The target was the FeS assembly SUF system protein from Flavobacteriaceae.

Target sequence: MENLEKENQIIDQLKMVYDPEIPVNVYDLGLIYDCKILAEDRVEILMTLTSPSCAMAGMIVDEVRERVSELDFIKKTTVELTWDPPWDKILMSDEALLLLGFM

Starting minibinder: GPPPMSLAELRRRLRELLAEAEEAYRRGEVSEKVLAYFRRLAAEDFSEEELRAAEEELREVYRRYRDEPFAARFLLYKAYVAFEPARRAAAQ

Modelled complex:
Amino acid sequence: MENLEKENQIIDQLKMVYDPEIPVNVYDLGLIYDCKILAEDRVEILMTLTSPSCAMAGMIVDEVRERVSELDFIKKTTVELTWDPPWDKILMSDEALLLLGFM
Amino acid sequence: GPPPMSLAELRRRLRELLAEAEEAYRRGEVSEKVLAYFRRLAAEDFSEEELRAAEEELREVYRRYRDEPFAARFLLYKAYVAFEPARRAAAQ
């Protein structure tokens, strides 16, 4: 399985995880900064949140890790949360922008 | 004279991002088009008057390349964010 195909399957799982306050999934909100597919079927995800004070941060991170780990080709998922750089609305997909009334 | 510290910081940051883009290109994670864009950014000598236009151009470039792998998109986003401190300092 090529890394691009693996990345697309990971994206499908990420689209199942929703922000608790904004009715958009974490991928379309642009909360996923990076996804590295590593040796030994490991995946490292770097993500942010729209606000550094989100009380639900741990739950969202856990759900991302769990959903991505459901993929058969992945043996271990690591999720890192960062606020540097801070999130900006330009990260949102066109679909998210349309849904939220920005376009 | 030497550029204001905010512009000097922007230039340094863009050169760091170019180095990251070159490394990612060698790994096949960044296309030649995206790498060429970073080479142009790092070579520019931005004036304070050019910062807003350059930031807006980068916003459009980010959207143009949204189908690139994560590494390329994240590099473009980091470049976009790098403009904010210099632009804010210029407005004062």
């Amino acid at each position: 399985m090529e890394n691009l195909e693996k990345e697309n399957q990971i994206i499908d799982q990420l689209k199942m995880v929703y922000d608790p306050e904004i009715p958009v999934n974490v991928y379309d909100l642009g909360l996923i900064y990076d996804c590295k597919i590593l040796a030994e079927d490991r995946v490292e995800i770097l993500m942010t949140l729209t606000s550094p004070s989100c009380a639900m941060a741990g739950m969202i991170v856990d759900e991302v890790r769990e959903r991505v780990s459901e993929l058969d080709f992945i043996k271990k998922t690591t999720v890192e949360l960062t606020w540097d750089p801070p999130w900006d609305k330009i990260l949102m997909s066109d679909e998210a922008l349309l849904l939220l009334g920005f376009m | 004279g030497p550029p204001p510290m905010s512009l000097a910081e922007l230039r340094r940051r863009l050169r760091e991002l170019l180095a990251e883009a070159e490394e990612a290109y060698r790994r096949g994670e960044v296309s030649e088009k995206v790498l060429a864009y970073f080479r142009r950014l790092a070579a520019e000598d931005f004036s304070e008057e050019e910062l807003r236009a350059a930031e807006e151009e980068l916003r459009e470039v980010y959207r143009r390349y949204r189908d690139e792998p994560f590494a390329a998109r994240f590099l473009l986003y980091k470049a976009y964010v790098a403009f904010e401190p210099a632009r804010r300092a210029a407005a004062q």

All structures came from modelling, and the effects on binding were predicted from them rather than measured.

With F70Y/Y77M included, the first variant was predicted to fall far short of the starting design. Both positions sat in binder helix 4. Phe70 had nestled among target Glu7, Ile11, Tyr27, Ile32, Asp34 and Cys35, with a backbone hydrogen bond to Glu7. Tyr77 had rested against target Tyr33, Pro85, Asp88, Ile90 and Leu91 while hydrogen bonding to the backbone of Pro86 and Asp88. The variant docked differently, with Tyr70 against target Asn8 and Ile11, and Met77 against Gly30, Tyr33 and Leu91. Neither mutation could be blamed individually.

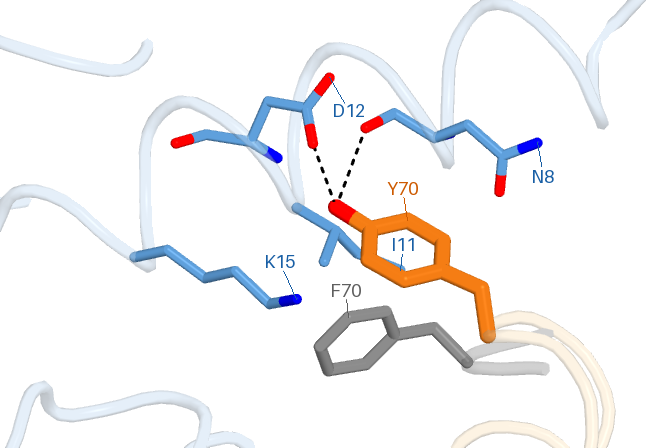
F70Y near target Asn8, Ile11, Asp12 and Lys15, with the old binder overlaid on the new pose (old side chain gray, new one orange, target residues blue). The close-ups each come from a single predicted structure, whose polar contacts are dashed; the text follows the consensus of the predictions, so the two can differ.

R63E/Y80F was likely detrimental to binding relative to the incumbent, still the starting design. In helix 3, Arg63 had only grazed target Leu97, but Glu63 put a negative charge near target Asp94. Position 80 in helix 4 kept its contact with target Ile90. Charge repulsion was a plausible cause, though it was not separated from the loss of the tyrosine hydroxyl.

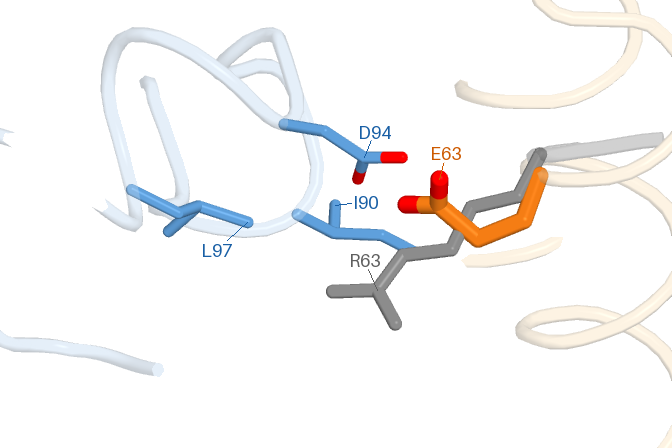
R63E with target Ile90, Asp94 and Leu97.

When Y62G/R66Y was made, the binder was expected to bind worse. Tyr62 in helix 3 had covered target Ile90 and Leu91, whereas glycine offered only a hydrogen bond between its backbone and that of Ile90. Loop residue 66 traded a salt bridge to target Asp94 for a glancing contact with Tyr27. Binder Arg59 also left target Ile90, and binder Arg73 lost its hydrogen bond to Tyr27. Uncovering the hydrophobic patch may have contributed.

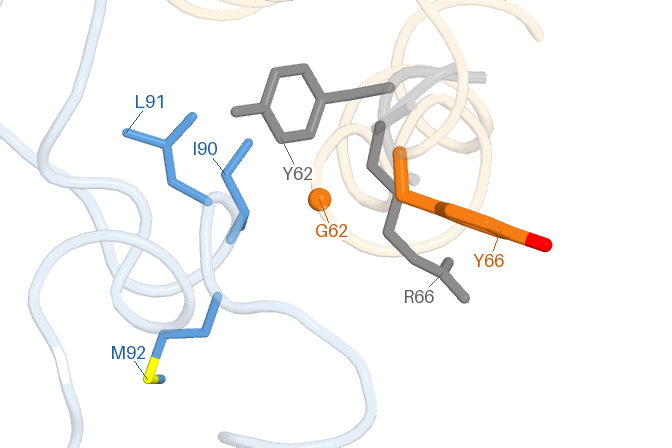
Y62G/R66Y near target Ile90, Leu91 and Met92, with the old binder overlaid on the new pose.

Carrying F74E, the binder was predicted to underperform the incumbent by a wide margin. Phe74 in helix 4 had lain against target Tyr33, Leu46 and Pro85, and the glutamate variant could not be placed reliably. Burying a carboxylate on such a nonpolar surface probably meant stripping away its water with little in return.

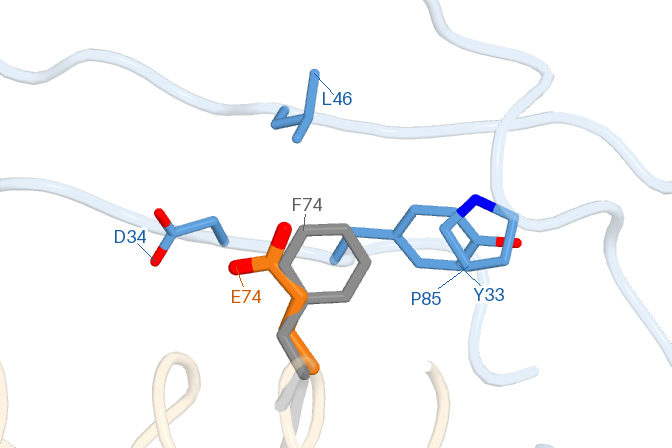
F74E with target Tyr33, Asp34, Leu46 and Pro85.

Y77L was computed to be strongly detrimental to binding. Leucine still reached target Tyr33, Pro85 and Leu91, but gave up the packing against Asp88 and Ile90 and the hydrogen bonds to the target backbone. Binder Phe74 also exchanged its contact with target Pro85 for one with Asp34. Hydrophobicity alone apparently could not replace tyrosine's reach and hydroxyl.

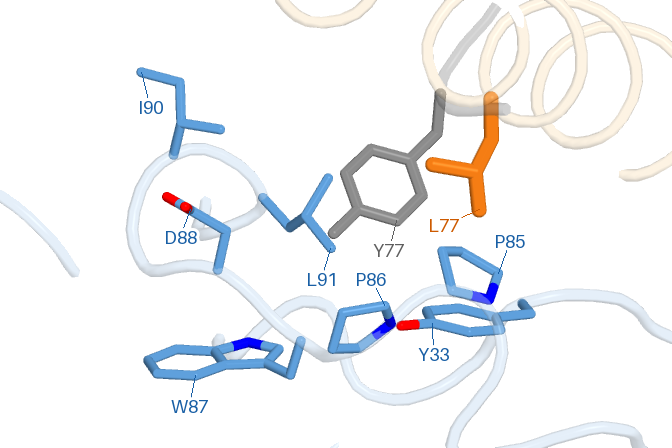
Y77L with target Tyr33, Pro85, Pro86, Asp88, Ile90 and Leu91.

When F74W was made, the binder was predicted to bind better, and this variant became the incumbent. Tryptophan kept phenylalanine's contacts with target Tyr33, Leu46 and Pro85 and added Asp34. The larger ring system probably covered more of the patch while preserving the nonpolar character that glutamate had lacked.

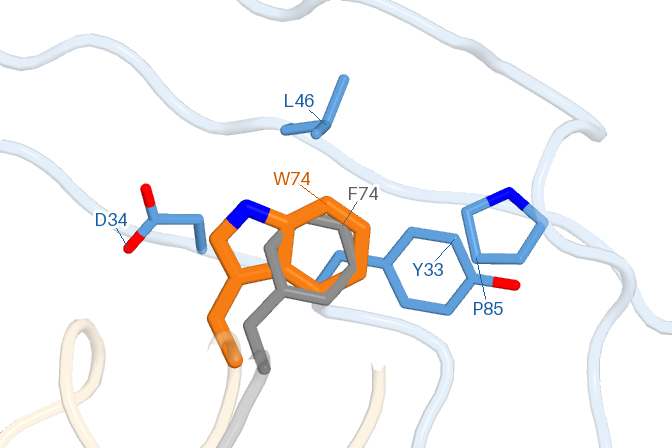
F74W with target Tyr33, Asp34, Leu46 and Pro85.

With Y77L included again, now alongside Trp74, predicted binding fell far below the incumbent's. Leu77 once more touched only target Tyr33, Pro85 and Leu91, without the backbone hydrogen bonds, and binder Tyr62 lost contact with target Ile90. The larger ring at 74 evidently did not make Tyr77 dispensable.

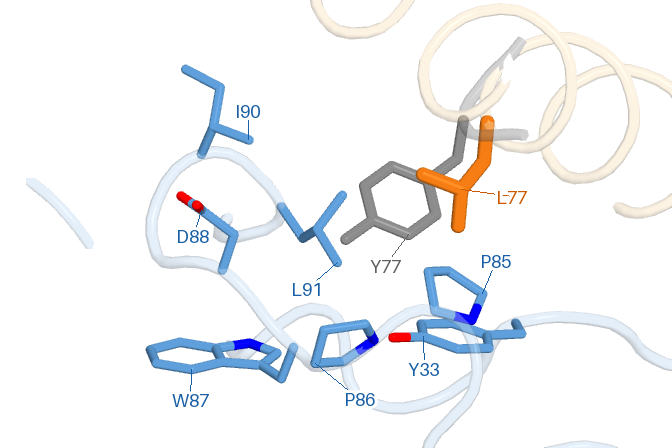
Y77L in the Trp74 binder, with target Tyr33, Pro85, Pro86, Asp88, Ile90 and Leu91.

R66N was predicted to be roughly neutral for binding and was not kept. The loop arginine's salt bridge to target Asp94 disappeared, and asparagine found no lasting partner. Salt bridges often add little when water competes for both charges, which may have been the case here.

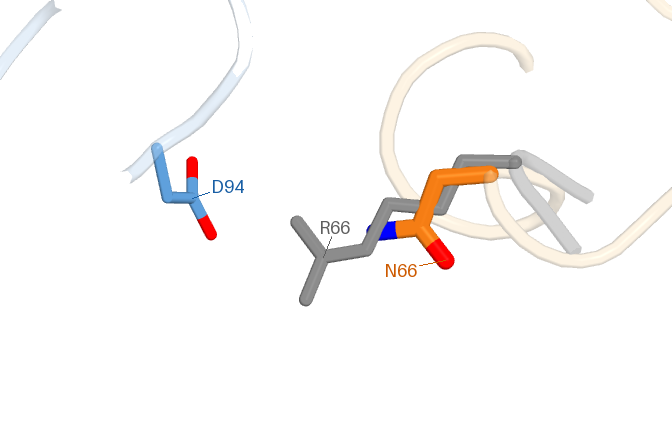
R66N with target Asp94.

When F70L/Y77V was made, the binder was expected to bind far worse. Smaller aliphatic side chains replaced both the ring lodged near target Ile11 and Ile32 and the tyrosine bonded to the target's Pro86 and Asp88 backbone. No dependable binding mode emerged, perhaps because the replacements could not fill those sites, though their separate effects were unresolved.

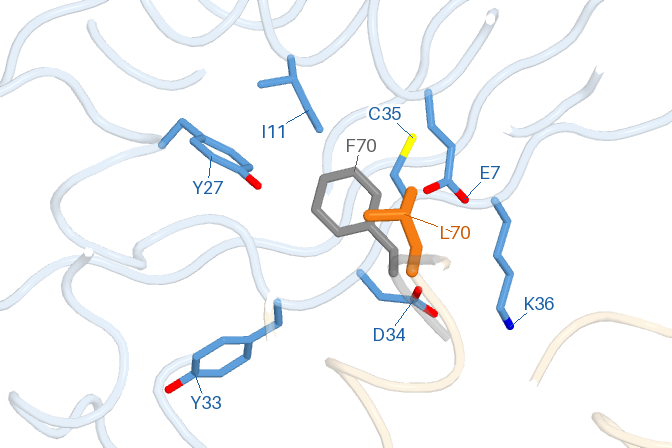
F70L overlaid on the earlier design's pose, with target Glu7, Ile11, Tyr27, Asp34 and Cys35.

The variant carrying R73A was predicted to underperform the incumbent. Arg73 in helix 4 had hydrogen bonded to target Tyr27, while alanine made no persistent contact. Binder Phe70 also lost its backbone hydrogen bond to target Glu7, suggesting that the long polar side chain helped seat this end of the helix.

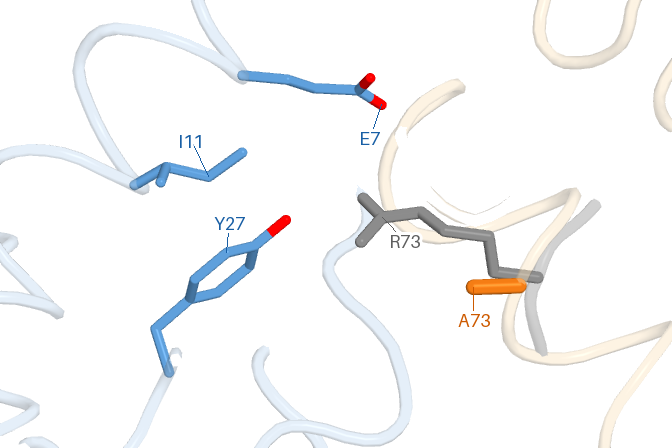
R73A with target Glu7, Ile11 and Tyr27.

P69Y was modelled as about neutral for binding, so the incumbent stayed. The loop proline had only brushed target Glu7, whereas tyrosine leaned on Leu4. Binder Arg66 gained a hydrogen bond to the target's Leu91 backbone, binder Asp67 gained one to target Tyr27, and Phe70 picked up target Ile10 while losing Asp34. The contacts did not explain why these additions brought no clear gain.

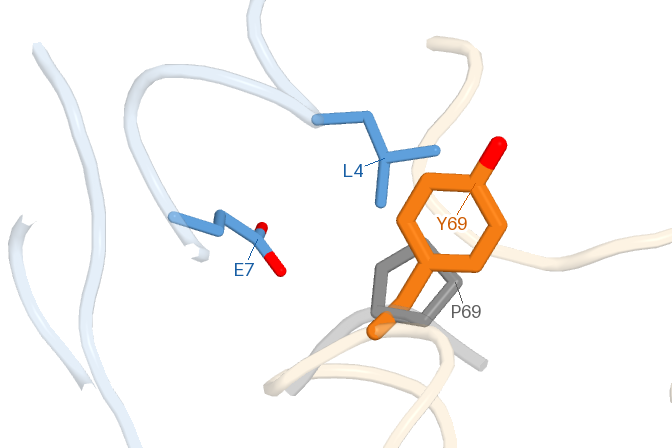
P69Y with target Leu4 and Glu7.

When R73K/Y77T was made, computed binding was much worse. Lysine preserved the hydrogen bond to target Tyr27, but threonine retained only Leu91 from the tyrosine's target contacts, and binder Tyr62 came away from target Ile90. Given the Y77L results, position 77 was the likelier cause, although R73K was never tested alone.

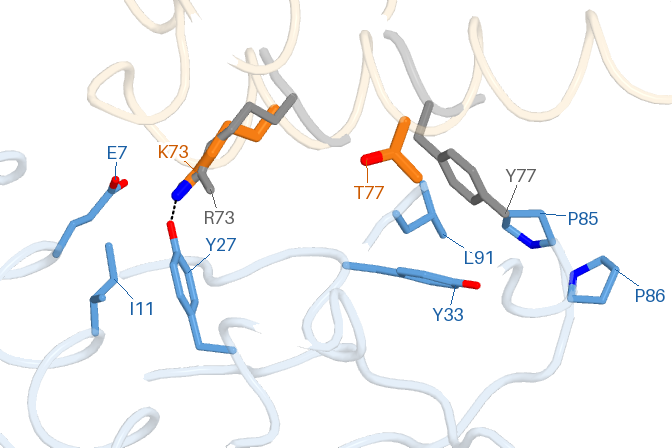
R73K/Y77T with target Glu7, Tyr27, Tyr33, Pro85 and Leu91.

With F70R/W74R included, the binder was predicted to trail the incumbent by a large margin. The aromatic rings had covered neighboring target surfaces, around Ile11 and Ile32 for Phe70 and around Tyr33 and Leu46 for Trp74. With arginines there, the binder's placement became uncertain. Flexible, positively charged side chains presumably suited these largely nonpolar sites poorly.

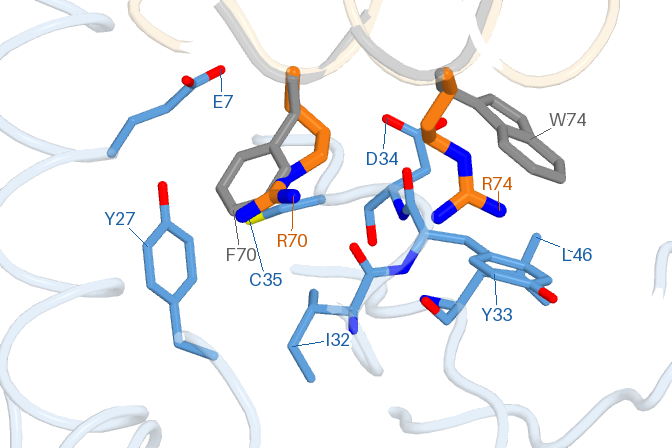
F70R/W74R overlaid on the earlier design's pose, with target Glu7, Tyr27, Ile32, Tyr33, Asp34 and Leu46.

F70E was predicted to be highly detrimental to binding. It also left no trustworthy pose, this time from changing position 70 alone. In the phenylalanine's place, glutamate would have faced hydrophobic target Ile11 and Ile32 as well as acidic Glu7 and Asp34, so both charge burial and repulsion could have counted against it.

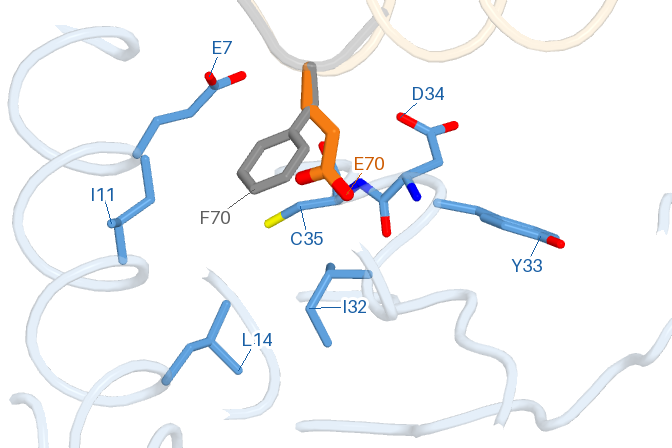
F70E overlaid on the earlier design's pose, with target Glu7, Ile11, Ile32, Asp34 and Cys35.

When R59Q/V81A was made, the binder was expected to bind better, and both mutations joined F74W in the incumbent. Gln59 in helix 3 still touched target Ile90, and Ala81 in helix 4 still touched target Pro85. The new feature was a hydrogen bond from the unchanged binder Tyr80 to target Asp88. The smaller side chains may have let the surfaces settle together differently, but neither mutation could be credited alone.

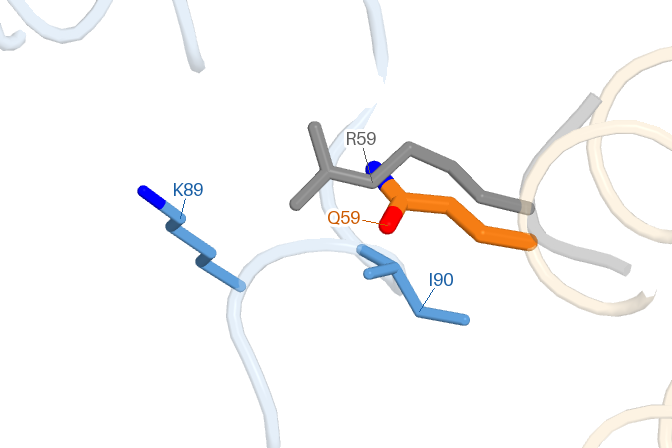
R59Q with target Lys89 and Ile90.

Carrying P2I/Y80E, the binder was predicted to fall far behind the new incumbent. Position 2, in the binder's N-terminal loop, made no stable target contact before or after. Tyr80 had lain against target Asp88 and Ile90 and hydrogen bonded to Asp88, while Glu80 merely skimmed Ile90. Replacing that ring with an acid near Asp88 was the more plausible cause, though it was not isolated.

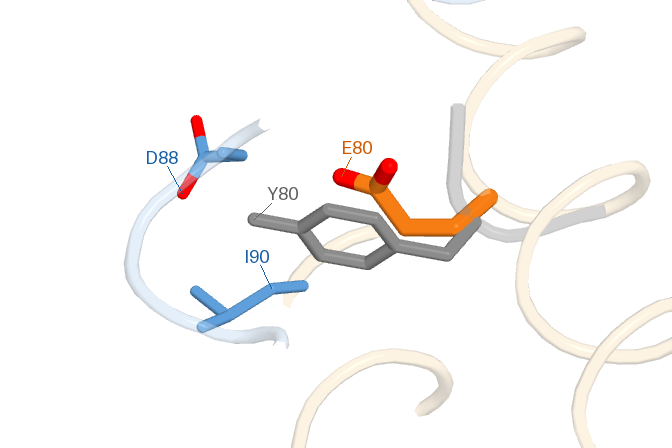
Y80E with target Asp88 and Ile90.

The best design overall was R59Q/F74W/V81A, which had a confidently modelled interface and was predicted to bind better than the start.

Final sequence: GPPPMSLAELRRRLRELLAEAEEAYRRGEVSEKVLAYFRRLAAEDFSEEELRAAEEELQEVYRRYRDEPFAARWLLYKAYAAFEPARRAAAQ

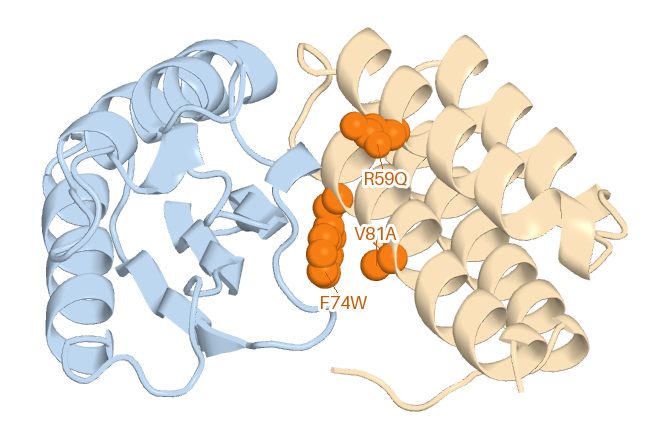
The final complex, with the target pale blue, the binder pale orange and the R59Q/F74W/V81A side chains as orange spheres.

For this target, the predictions favored an aromatic face on binder helix 4. That meant phenylalanine at 70 among target Ile11, Tyr27 and Ile32, tryptophan over phenylalanine at 74 against Tyr33, Leu46 and Pro85, and tyrosine at 77 to combine packing with hydrogen bonds to the Pro86 and Asp88 backbone. Around that core, they favored a long hydrogen bond donor at 73 for target Tyr27 and, on the evidence of paired mutations only, tyrosine at 80 for target Asp88 and Ile90, tyrosine at 62 over target Ile90 and Leu91, and Gln59 together with Ala81. Binder loop positions 66 and 69 tolerated the single mutations tried.

The predictions argued against charged residues at 70 or 74, smaller nonaromatic residues at 77 and trimming 73 to alanine. More tentatively, they disfavored acids at 80, near target Asp88, and at 63, where the final design's arginine formed a salt bridge with target Asp94.